Side chains at the interface of a minibinder and a cupin domain

The target was a cupin domain-containing protein from a Deltaproteobacteria bacterium, and the starting design was a 67-residue minibinder. All structures and binding outcomes described here were computed, and none came from an assay.

Target sequence: MIVRNLNDPEVIRTSYIAHGGALARMVMTSSFLQGMEFLAYAILPPGHEIEEHIDPVEEIYFVLKGRGIMRVEDDEREVRERDAIWIPAGSAHSLRNHTQEKMEILVIAAYPRRR

Starting design: MDRNKKKQTAGYSKKELKKLYREFARQLGEEGRNLLLAILANPEKQTEEALEAAKEVLKEEFGIKIQ

This is the structural model for those sequences.
């Protein structure tokens, strides 16, 4: 069993700017994960955006706090606390914090299964 | 959300980076400070402009001097 806290020094040390707008850190990575690529935590300040990009992995964004405008390809909607958003591998996606409060999310990523 | 990208701030001026880092510092407090410290702890992944911007913002916003 491996347990990590968001405030563990080894997790905080991974901090980076994700896609121009979010402060992210890697909680768990493929250094030990077997089918998943990572579990990340991100903070999106007011007015900031995780800018449009494409990943080879599928992702789930799970909203821990706040609200934002999520886009996946041509689908756009507001998302809020406790929403889980599935992002297919290879899809263009973005998330904008249109509010005056910070937004916090978990991001879970894996490569698509082979058939 | 790929952390392993080549230097993410390539092509950004120091002025542009300081603006971004100040926004994180002012809006996120301790979390913004921790970002800047992480940038300086991983200099091989950063441009010289990013390293200088991070040092300056740490000093300006948090009073932390890095040699």
């Amino acid at each position: 069993m491996i347990v990590r806290n968001l405030n563990d020094p080894e997790v905080i040390r991974t901090s980076y700017i994700a896609h121009g707008g979010a402060l992210a850190r890697m909680v768990m990575t493929s250094s030990f994960l077997q089918g998943m690529e990572f579990l990340a935590y991100a903070i999106l300040p007011p007015g900031h955006e995780i800018e449009e990009h494409i990943d080879p992995v599928e992702e789930i964004y799970f909203v821990l706090k706040g609200r934002g405008i999520m886009r996946v390809e041509d689908d756009e909607r507001e998302v809020r606390e406790r929403d889980a958003i599935w992002i297919p591998a290879g899809s263009a996606h973005s998330l904008r914090n249109h509010t005056q409060e910070k937004m916090e999310i978990l991001v879970i990523a894996a490569y698509p299964r082979r058939r | 959300m790929d952390r392993n990208k080549k230097k993410q701030t390539a092509g950004y001026s120091k002025k542009e980076l300081k603006k971004l880092y100040r926004e994180f510092a002012r809006q996120l407090g301790e979390e913004g400070r921790n970002l800047l410290l992480a940038i300086l702890a991983n200099p091989e992944k950063q441009t010289e402009e990013a390293l200088e911007a991070a040092k300056e913002v740490l000093k300006e916003e948090f009073g932390i001097k890095i040699q």

The binder met the target with its N-terminal loop and two helices. In the loop, Met1 touched target Ala18 and Val107 while its backbone hydrogen-bonded to His53, Asp55 and Glu59, and binder Arg3 lay against target Tyr16 and Met26. From the helices, Leu20, Tyr21, Phe24, Leu28 and Leu35 covered a hydrophobic patch formed largely by target Ile17, Leu23, Ile43 and Pro45. Binder Glu23 hydrogen-bonded to target His48, and binder Glu31 formed a salt bridge with target Arg25.

Every mutation was made in the binder. Each mutant was built on, and compared with, the template, meaning the best design up to that point.

Mutant 1. With p.Glu23Gln and p.Ala38Met in place, predicted binding was much weaker than for the starting template. Gln23 touched target His48 without the former hydrogen bond, and the longer Met38 still met only target Ser15. Binder Gln27 gained bonds to target His48 and Pro46, but Asn34 and Leu35 lost target Ile12 and Tyr16, respectively. The second helix may have shifted, though neither mutation was tested alone.

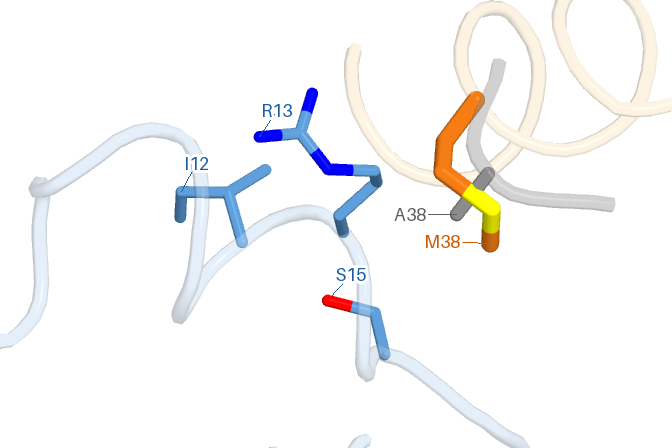
The p.Ala38Met site beside target Ile12, Arg13 and Ser15, with the old side chain gray, the new one orange and target residues blue. Here and below, any dashes link polar atoms that lie close in one sampled model; only those that persist from model to model count as bonds in the text.

Mutant 2. For the p.Phe24Tyr and p.Gln27Glu variant, modelled binding probably deteriorated sharply. No reliable bound arrangement emerged. Phe24 had nestled among target Ile17, Gly21, Ala22, Leu23, Pro45 and His48, and Gln27 had rested on target Pro45. A hydroxyl and a charge might each be costly in these largely nonpolar surroundings.

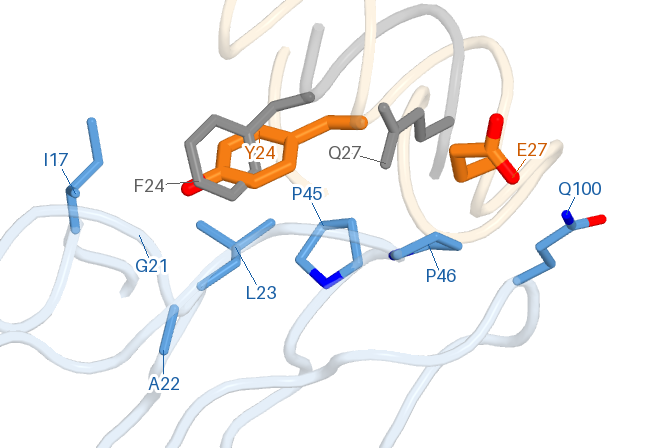
The p.Phe24Tyr and p.Gln27Glu sites with target Ile17, Leu23, Pro45 and Pro46.

Mutant 3. The pair p.Phe24Asn and p.Glu31Arg gave a far worse predicted binder. Its position on the target was uncertain. Asparagine offered a small polar group in place of the ring between target Ile17 and Pro45, while arginine put a positive charge where glutamate had paired with target Arg25. Either could explain the loss.

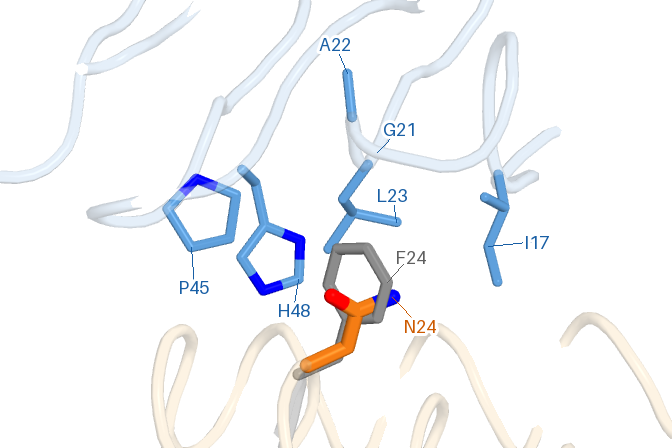
The p.Phe24Asn variant laid onto the template's pose, with target Ile17, Leu23, Pro45 and His48.

Mutant 4. With p.Leu28Tyr in place, computed binding was much weaker than for the template. Leucine had fitted against target Leu23, Ile43 and Pro45, whereas the mutant could not be placed with confidence. This lone mutation suggested that the site suited a compact aliphatic side chain better than a long, rigid ring.

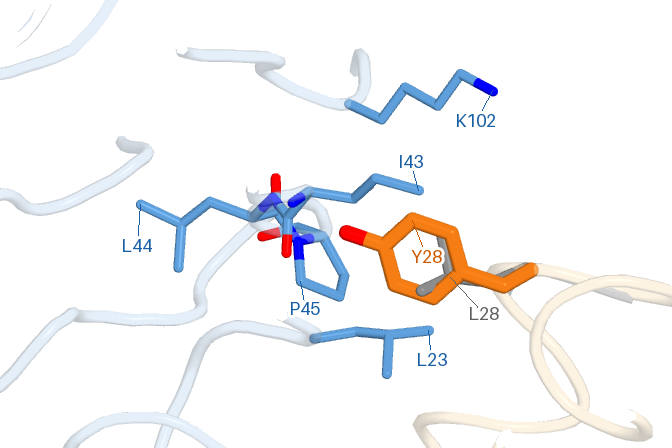
The p.Leu28Tyr variant laid onto the template's pose, with target Leu23, Ile43 and Pro45.

Mutant 5. For the p.Lys5Arg and p.Leu35Gln variant, predicted binding probably fell steeply. No trustworthy complex was obtained. Lys5 had made no lasting target contact, whereas Leu35 had covered target Ser15, Tyr16, Ile17 and Leu23. The polar amide at position 35 was therefore the likelier cause, although it was not isolated.

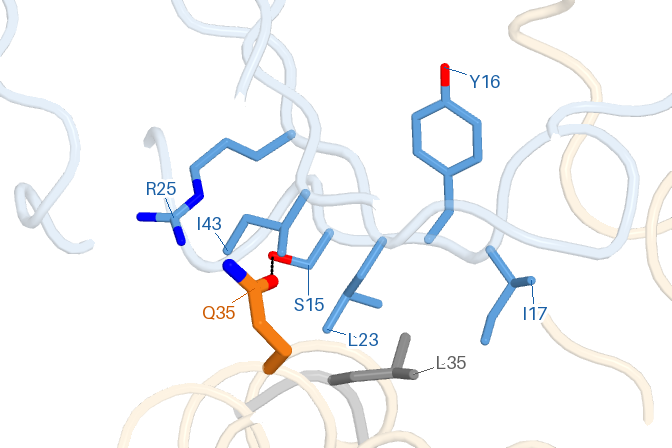
The p.Leu35Gln site with target Ser15, Tyr16, Ile17 and Leu23.

Mutant 6. The mutation p.Leu28Trp made a far worse binder in the prediction. Again no dependable arrangement replaced leucine's fit against target Leu23, Ile43 and Pro45. Tryptophan is amply hydrophobic, so its result, like tyrosine's, pointed to a limit on size or shape.

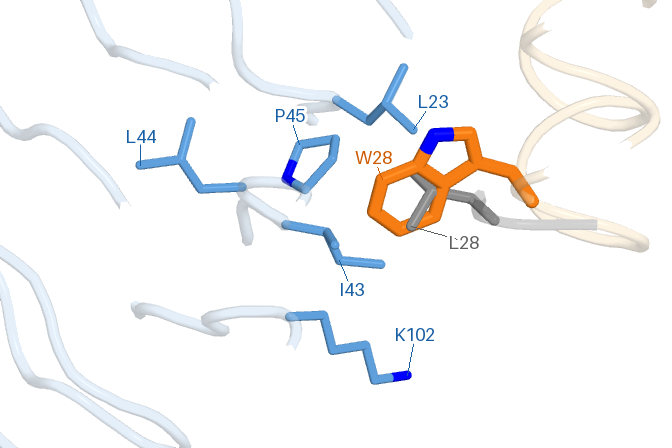
The p.Leu28Trp site with target Leu23, Ile43 and Pro45.

Mutant 7. With p.Leu28Arg and p.Leu35Trp in place, binding was expected to be much weaker than for the template. The binding mode was unresolved. Both leucines had leaned on target Leu23, and introducing a long charged side chain and a bulky ring plausibly disrupted that shared packing.

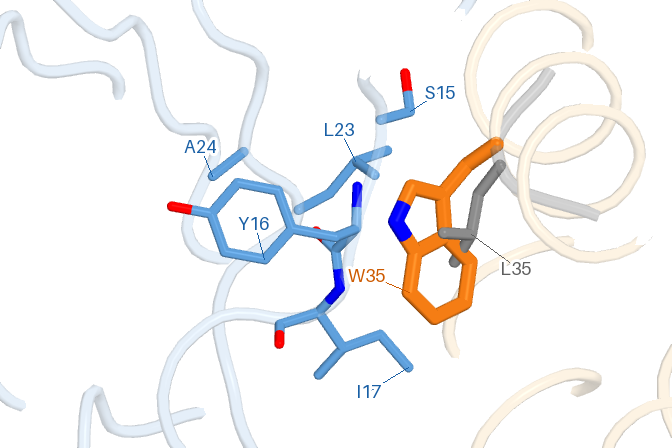
The p.Leu35Trp variant laid onto the template's pose, with target Ser15, Tyr16, Ile17 and Leu23.

Mutant 8. For the p.Met1Phe and p.Arg3Phe variant, predicted binding probably improved. Phe1 kept methionine's contacts with target Ala18 and Val107 and added His19, Ala24, Phe38, Ala42, Ile50 and Tyr61. Its backbone still bonded to target Asp55 and Glu59, with His19 replacing His53. Phe3 retained target Tyr16 and Met26 and reached Thr14. The ring at position 1 apparently filled a roomy hydrophobic pocket, though the two mutations shared the credit. This mutant became the template.

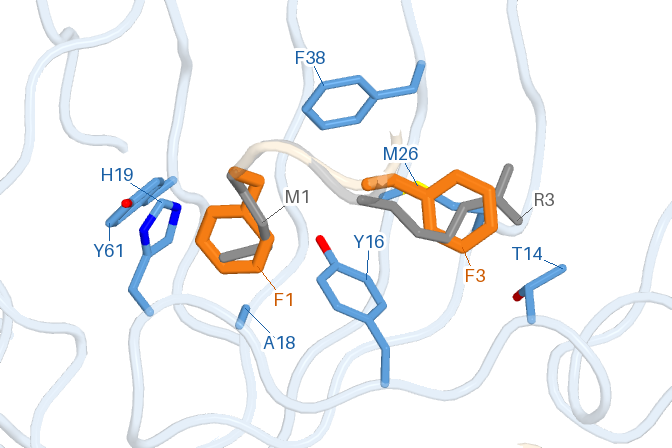
The p.Met1Phe and p.Arg3Phe sites with target Tyr16, Ala18, Met26, Phe38 and Tyr61.

Mutant 9. Together, p.Tyr21Phe and p.Glu23Tyr yielded a far worse modelled binder. Phe21 still touched target Ile17. Glu23 had only grazed target His48 in this template, and Tyr23 lay instead on target Pro45 and Pro46. Although the binder's loop gained contacts, Leu20 lost target Ile17 and Phe24 lost target Gly21 and Ala22, suggesting that the first helix had been displaced.

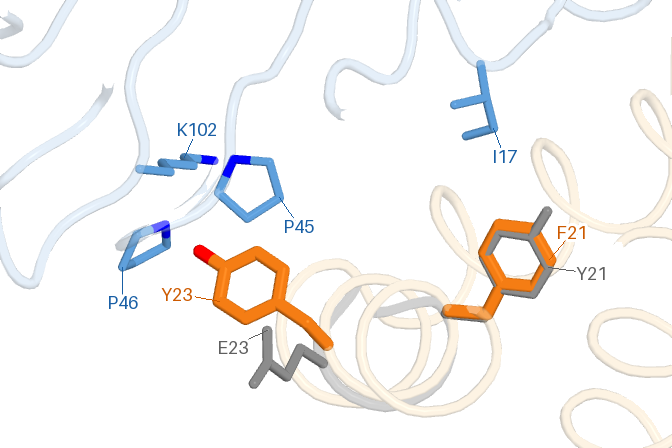
The p.Glu23Tyr and p.Tyr21Phe sites, with the old binder laid onto the new pose beside target Ile17, Pro45 and Pro46.

Mutant 10. With p.Gln8Asn and p.Phe24Tyr in place, predicted binding was much weaker than for the template. Asn8 preserved the contact with target Tyr16, but Tyr24 held only target Ile17 and Pro45 among phenylalanine's partners. Binder Leu28 also lost target Leu23. The hydroxyl may have kept the ring from seating fully, and a new salt bridge from binder Glu31 to target Lys102 did not compensate.

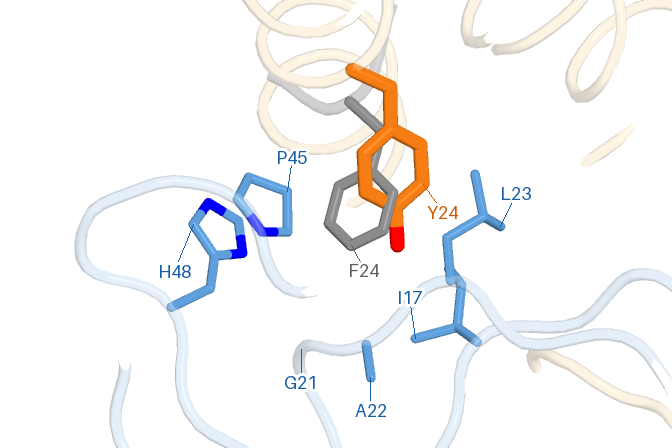
The p.Phe24Tyr site with target Ile17, Gly21, Ala22, Leu23, Pro45 and His48.

Mutant 11. For the p.Phe24Leu and p.Leu28Arg variant, computed binding probably deteriorated greatly. No convincing placement was found. Both original side chains had covered target Leu23 and Pro45, so shrinking one and charging the other presumably undermined the same hydrophobic patch.

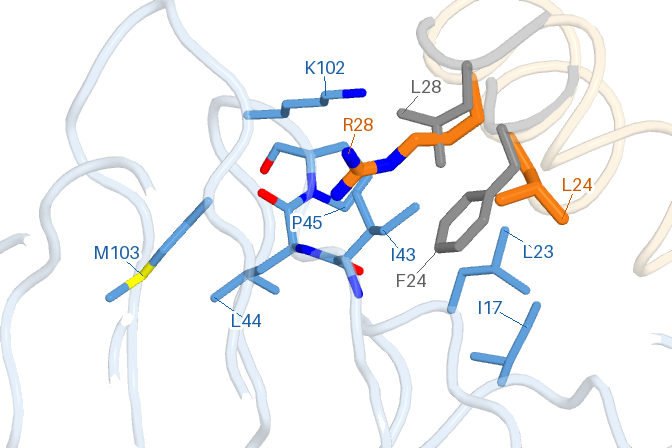
The p.Phe24Leu and p.Leu28Arg variant laid onto the template's pose, with target Ile17, Leu23, Ile43 and Pro45.

Mutant 12. The combination of p.Glu23Ser and p.Glu31Asp gave a better predicted binder. Ser23 hydrogen-bonded to target His48, which glutamate had merely brushed, and Asp31 preserved both the salt bridge to target Arg25 and the contact with Ile43. Binder Gln27 gained a bond to the backbone of target Pro46, and Leu28 reached target Lys102, while Asn42 lost a bond to target Arg13. Shorter side chains may have secured polar contacts with less loss of flexibility. Both mutations were carried into the new template.

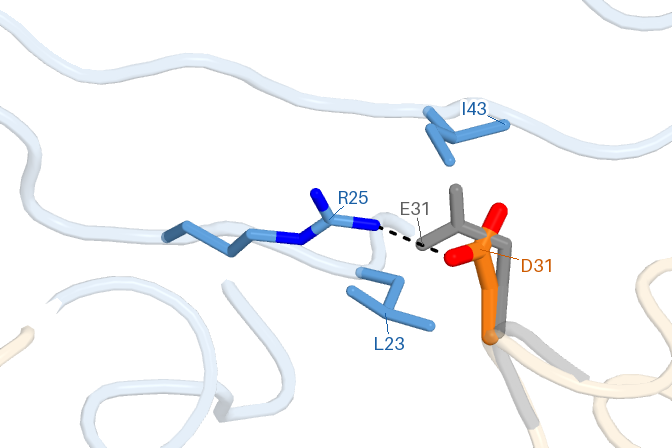
The p.Glu31Asp site with target Leu23, Arg25 and Ile43.

Mutant 13. With p.Phe1Ile and p.Gly32Ala in place, modelled binding was weaker than for the template. Ile1 still made backbone hydrogen bonds, but its side chain reached only target Ala18 and Val107, much as the original methionine had. Ala32, like glycine, scarcely met target Leu23. An underfilled pocket was the likelier explanation.

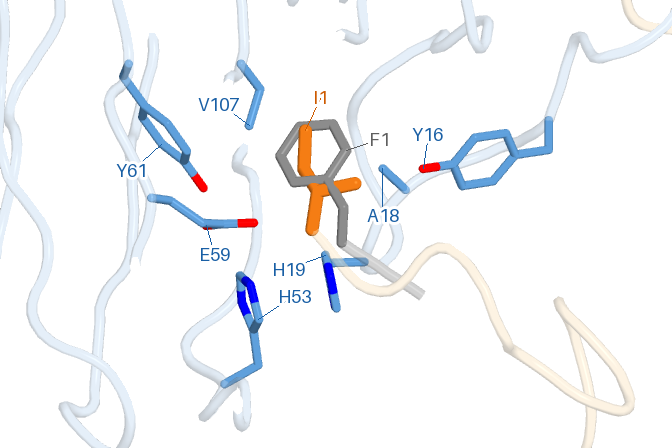
The p.Phe1Ile site with target Ala18, His19, Tyr61 and Val107.

Mutant 14. For the p.Phe1Met and p.Phe24Tyr variant, predicted binding probably declined by a wide margin. Met1 touched only target Tyr16, Ala18 and Phe38, and its backbone bonded to Asp55 alone. Tyr24 kept most of phenylalanine's partners and even hydrogen-bonded to the backbone of target Gly21. That bond did not rescue the pair, and poorer filling at position 1 may have contributed to the loss.

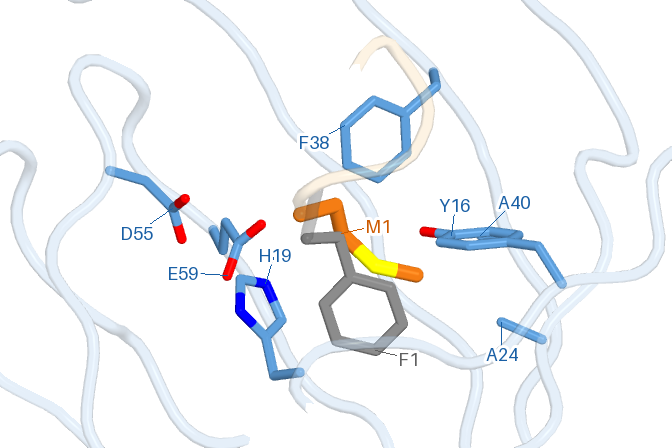
The p.Phe1Met site with target Tyr16, Phe38, Asp55 and Glu59.

Mutant 15. Pairing p.Phe24Leu with p.Asn42Trp produced a worse binder in the model. Leu24 kept target Ile17, Pro45 and His48 but no longer reached Gly21, Ala22 or Leu23. Trp42, like asparagine, only skimmed target Arg13. Leucine seemed to preserve the site's hydrophobic character without matching the breadth of a ring.

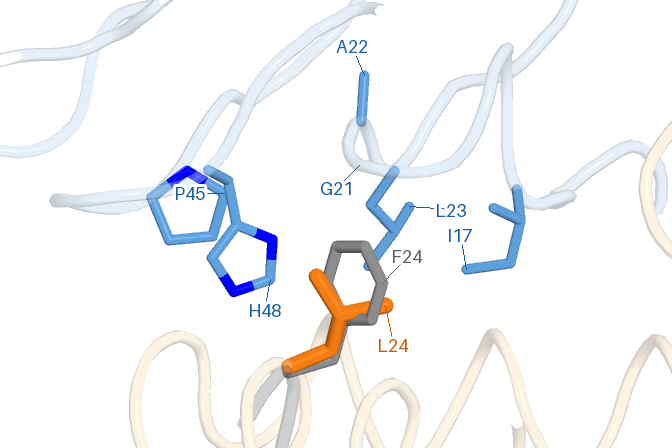
The p.Phe24Leu site with target Ile17, Gly21, Ala22, Leu23, Pro45 and His48.

Mutant 16. With p.Asp2Ser in place, predicted binding was about the same as for the template. Ser2 hydrogen-bonded to target His19, as aspartate had, and added a backbone bond to target Tyr16. Binder Phe3 exchanged target Thr14 and Tyr16 for Phe38. The acidic charge appeared dispensable here, but the template kept Asp2.

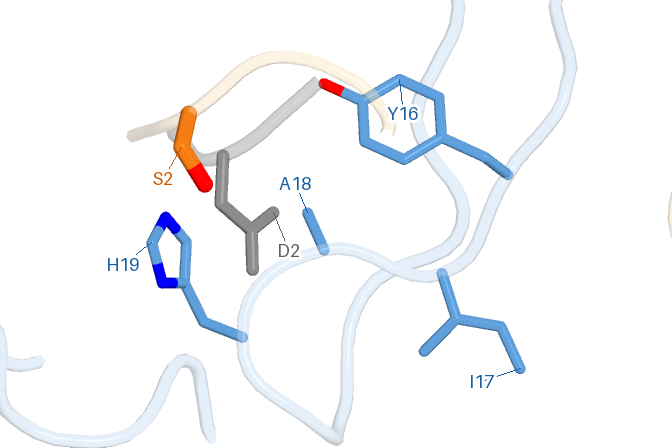
The p.Asp2Ser site with target Tyr16, Ile17, Ala18 and His19.

Mutant 17. For the p.Asn34Asp variant, computed binding probably improved. Asp34 touched target Ile12 just as asparagine had, and binder Ala38 lost a contact with target Arg13, so the contacts did not explain the gain. Attraction to nearby target Arg25 was a possibility, although no salt bridge to Asp34 appeared. This mutant became the template.

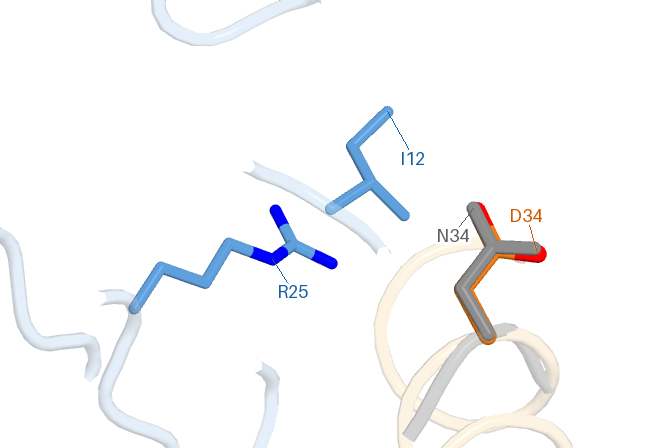
The p.Asn34Asp site with target Ile12 and Arg25.

Mutant 18. The pair p.Asp2His and p.Asp31Tyr gave a worse predicted binder. His2 stayed against target His19 and added hydrogen bonds to it, Tyr16 and Asp55. Tyr31 spread over target Leu23, Arg25, Tyr41 and Ile43 but gave up the salt bridge to Arg25, which binder Asp34 took over. Meanwhile, binder Phe1 lost target Tyr61, and Gln27 lost its bond to target Pro46. The added contacts seemingly did not repay these losses.

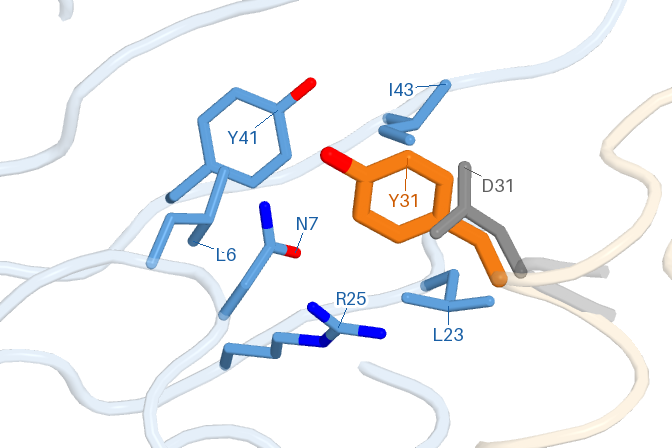
The p.Asp31Tyr site with target Leu23, Arg25, Tyr41 and Ile43.

The best design overall was mutant 17, which carried p.Met1Phe, p.Arg3Phe, p.Glu23Ser, p.Glu31Asp and p.Asn34Asp. It was predicted to bind far better than the starting design, and its interface was modelled with confidence.

Final design: FDFNKKKQTAGYSKKELKKLYRSFARQLGEDGRDLLLAILANPEKQTEEALEAAKEVLKEEFGIKIQ

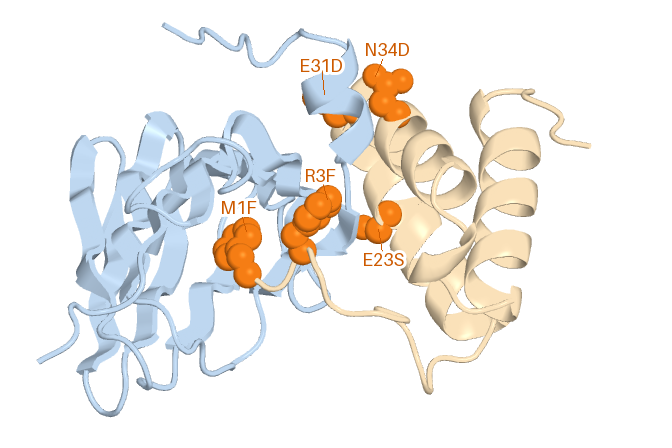
The whole final complex, with the target pale blue, the binder pale orange and side chains that differ from the start as orange spheres.

The predictions favored two hydrophobic anchors. One was the binder's N-terminus, with Phe1 in the pocket lined by target Phe38, Ile50, Tyr61 and Val107, its backbone bonded to Asp55 and Glu59, and binder Phe3 against target Tyr16 and Met26. The other was binder Phe24, Leu28 and Leu35 over target Ile17, Leu23, Ile43 and Pro45. Around these, the predictions favored short polar side chains on the binder: serine at 23 for target His48, aspartate at 31 for target Arg25, and aspartate at 34. Position 2 accepted aspartate or serine.

The clearest thing to avoid was a large aromatic ring at binder position 28. On the less direct evidence of paired mutations, the predictions also disfavored smaller side chains at 1, tyrosine, leucine or asparagine at 24, arginine at 28, polar or bulky replacements at 35, and loss of the acid at 31.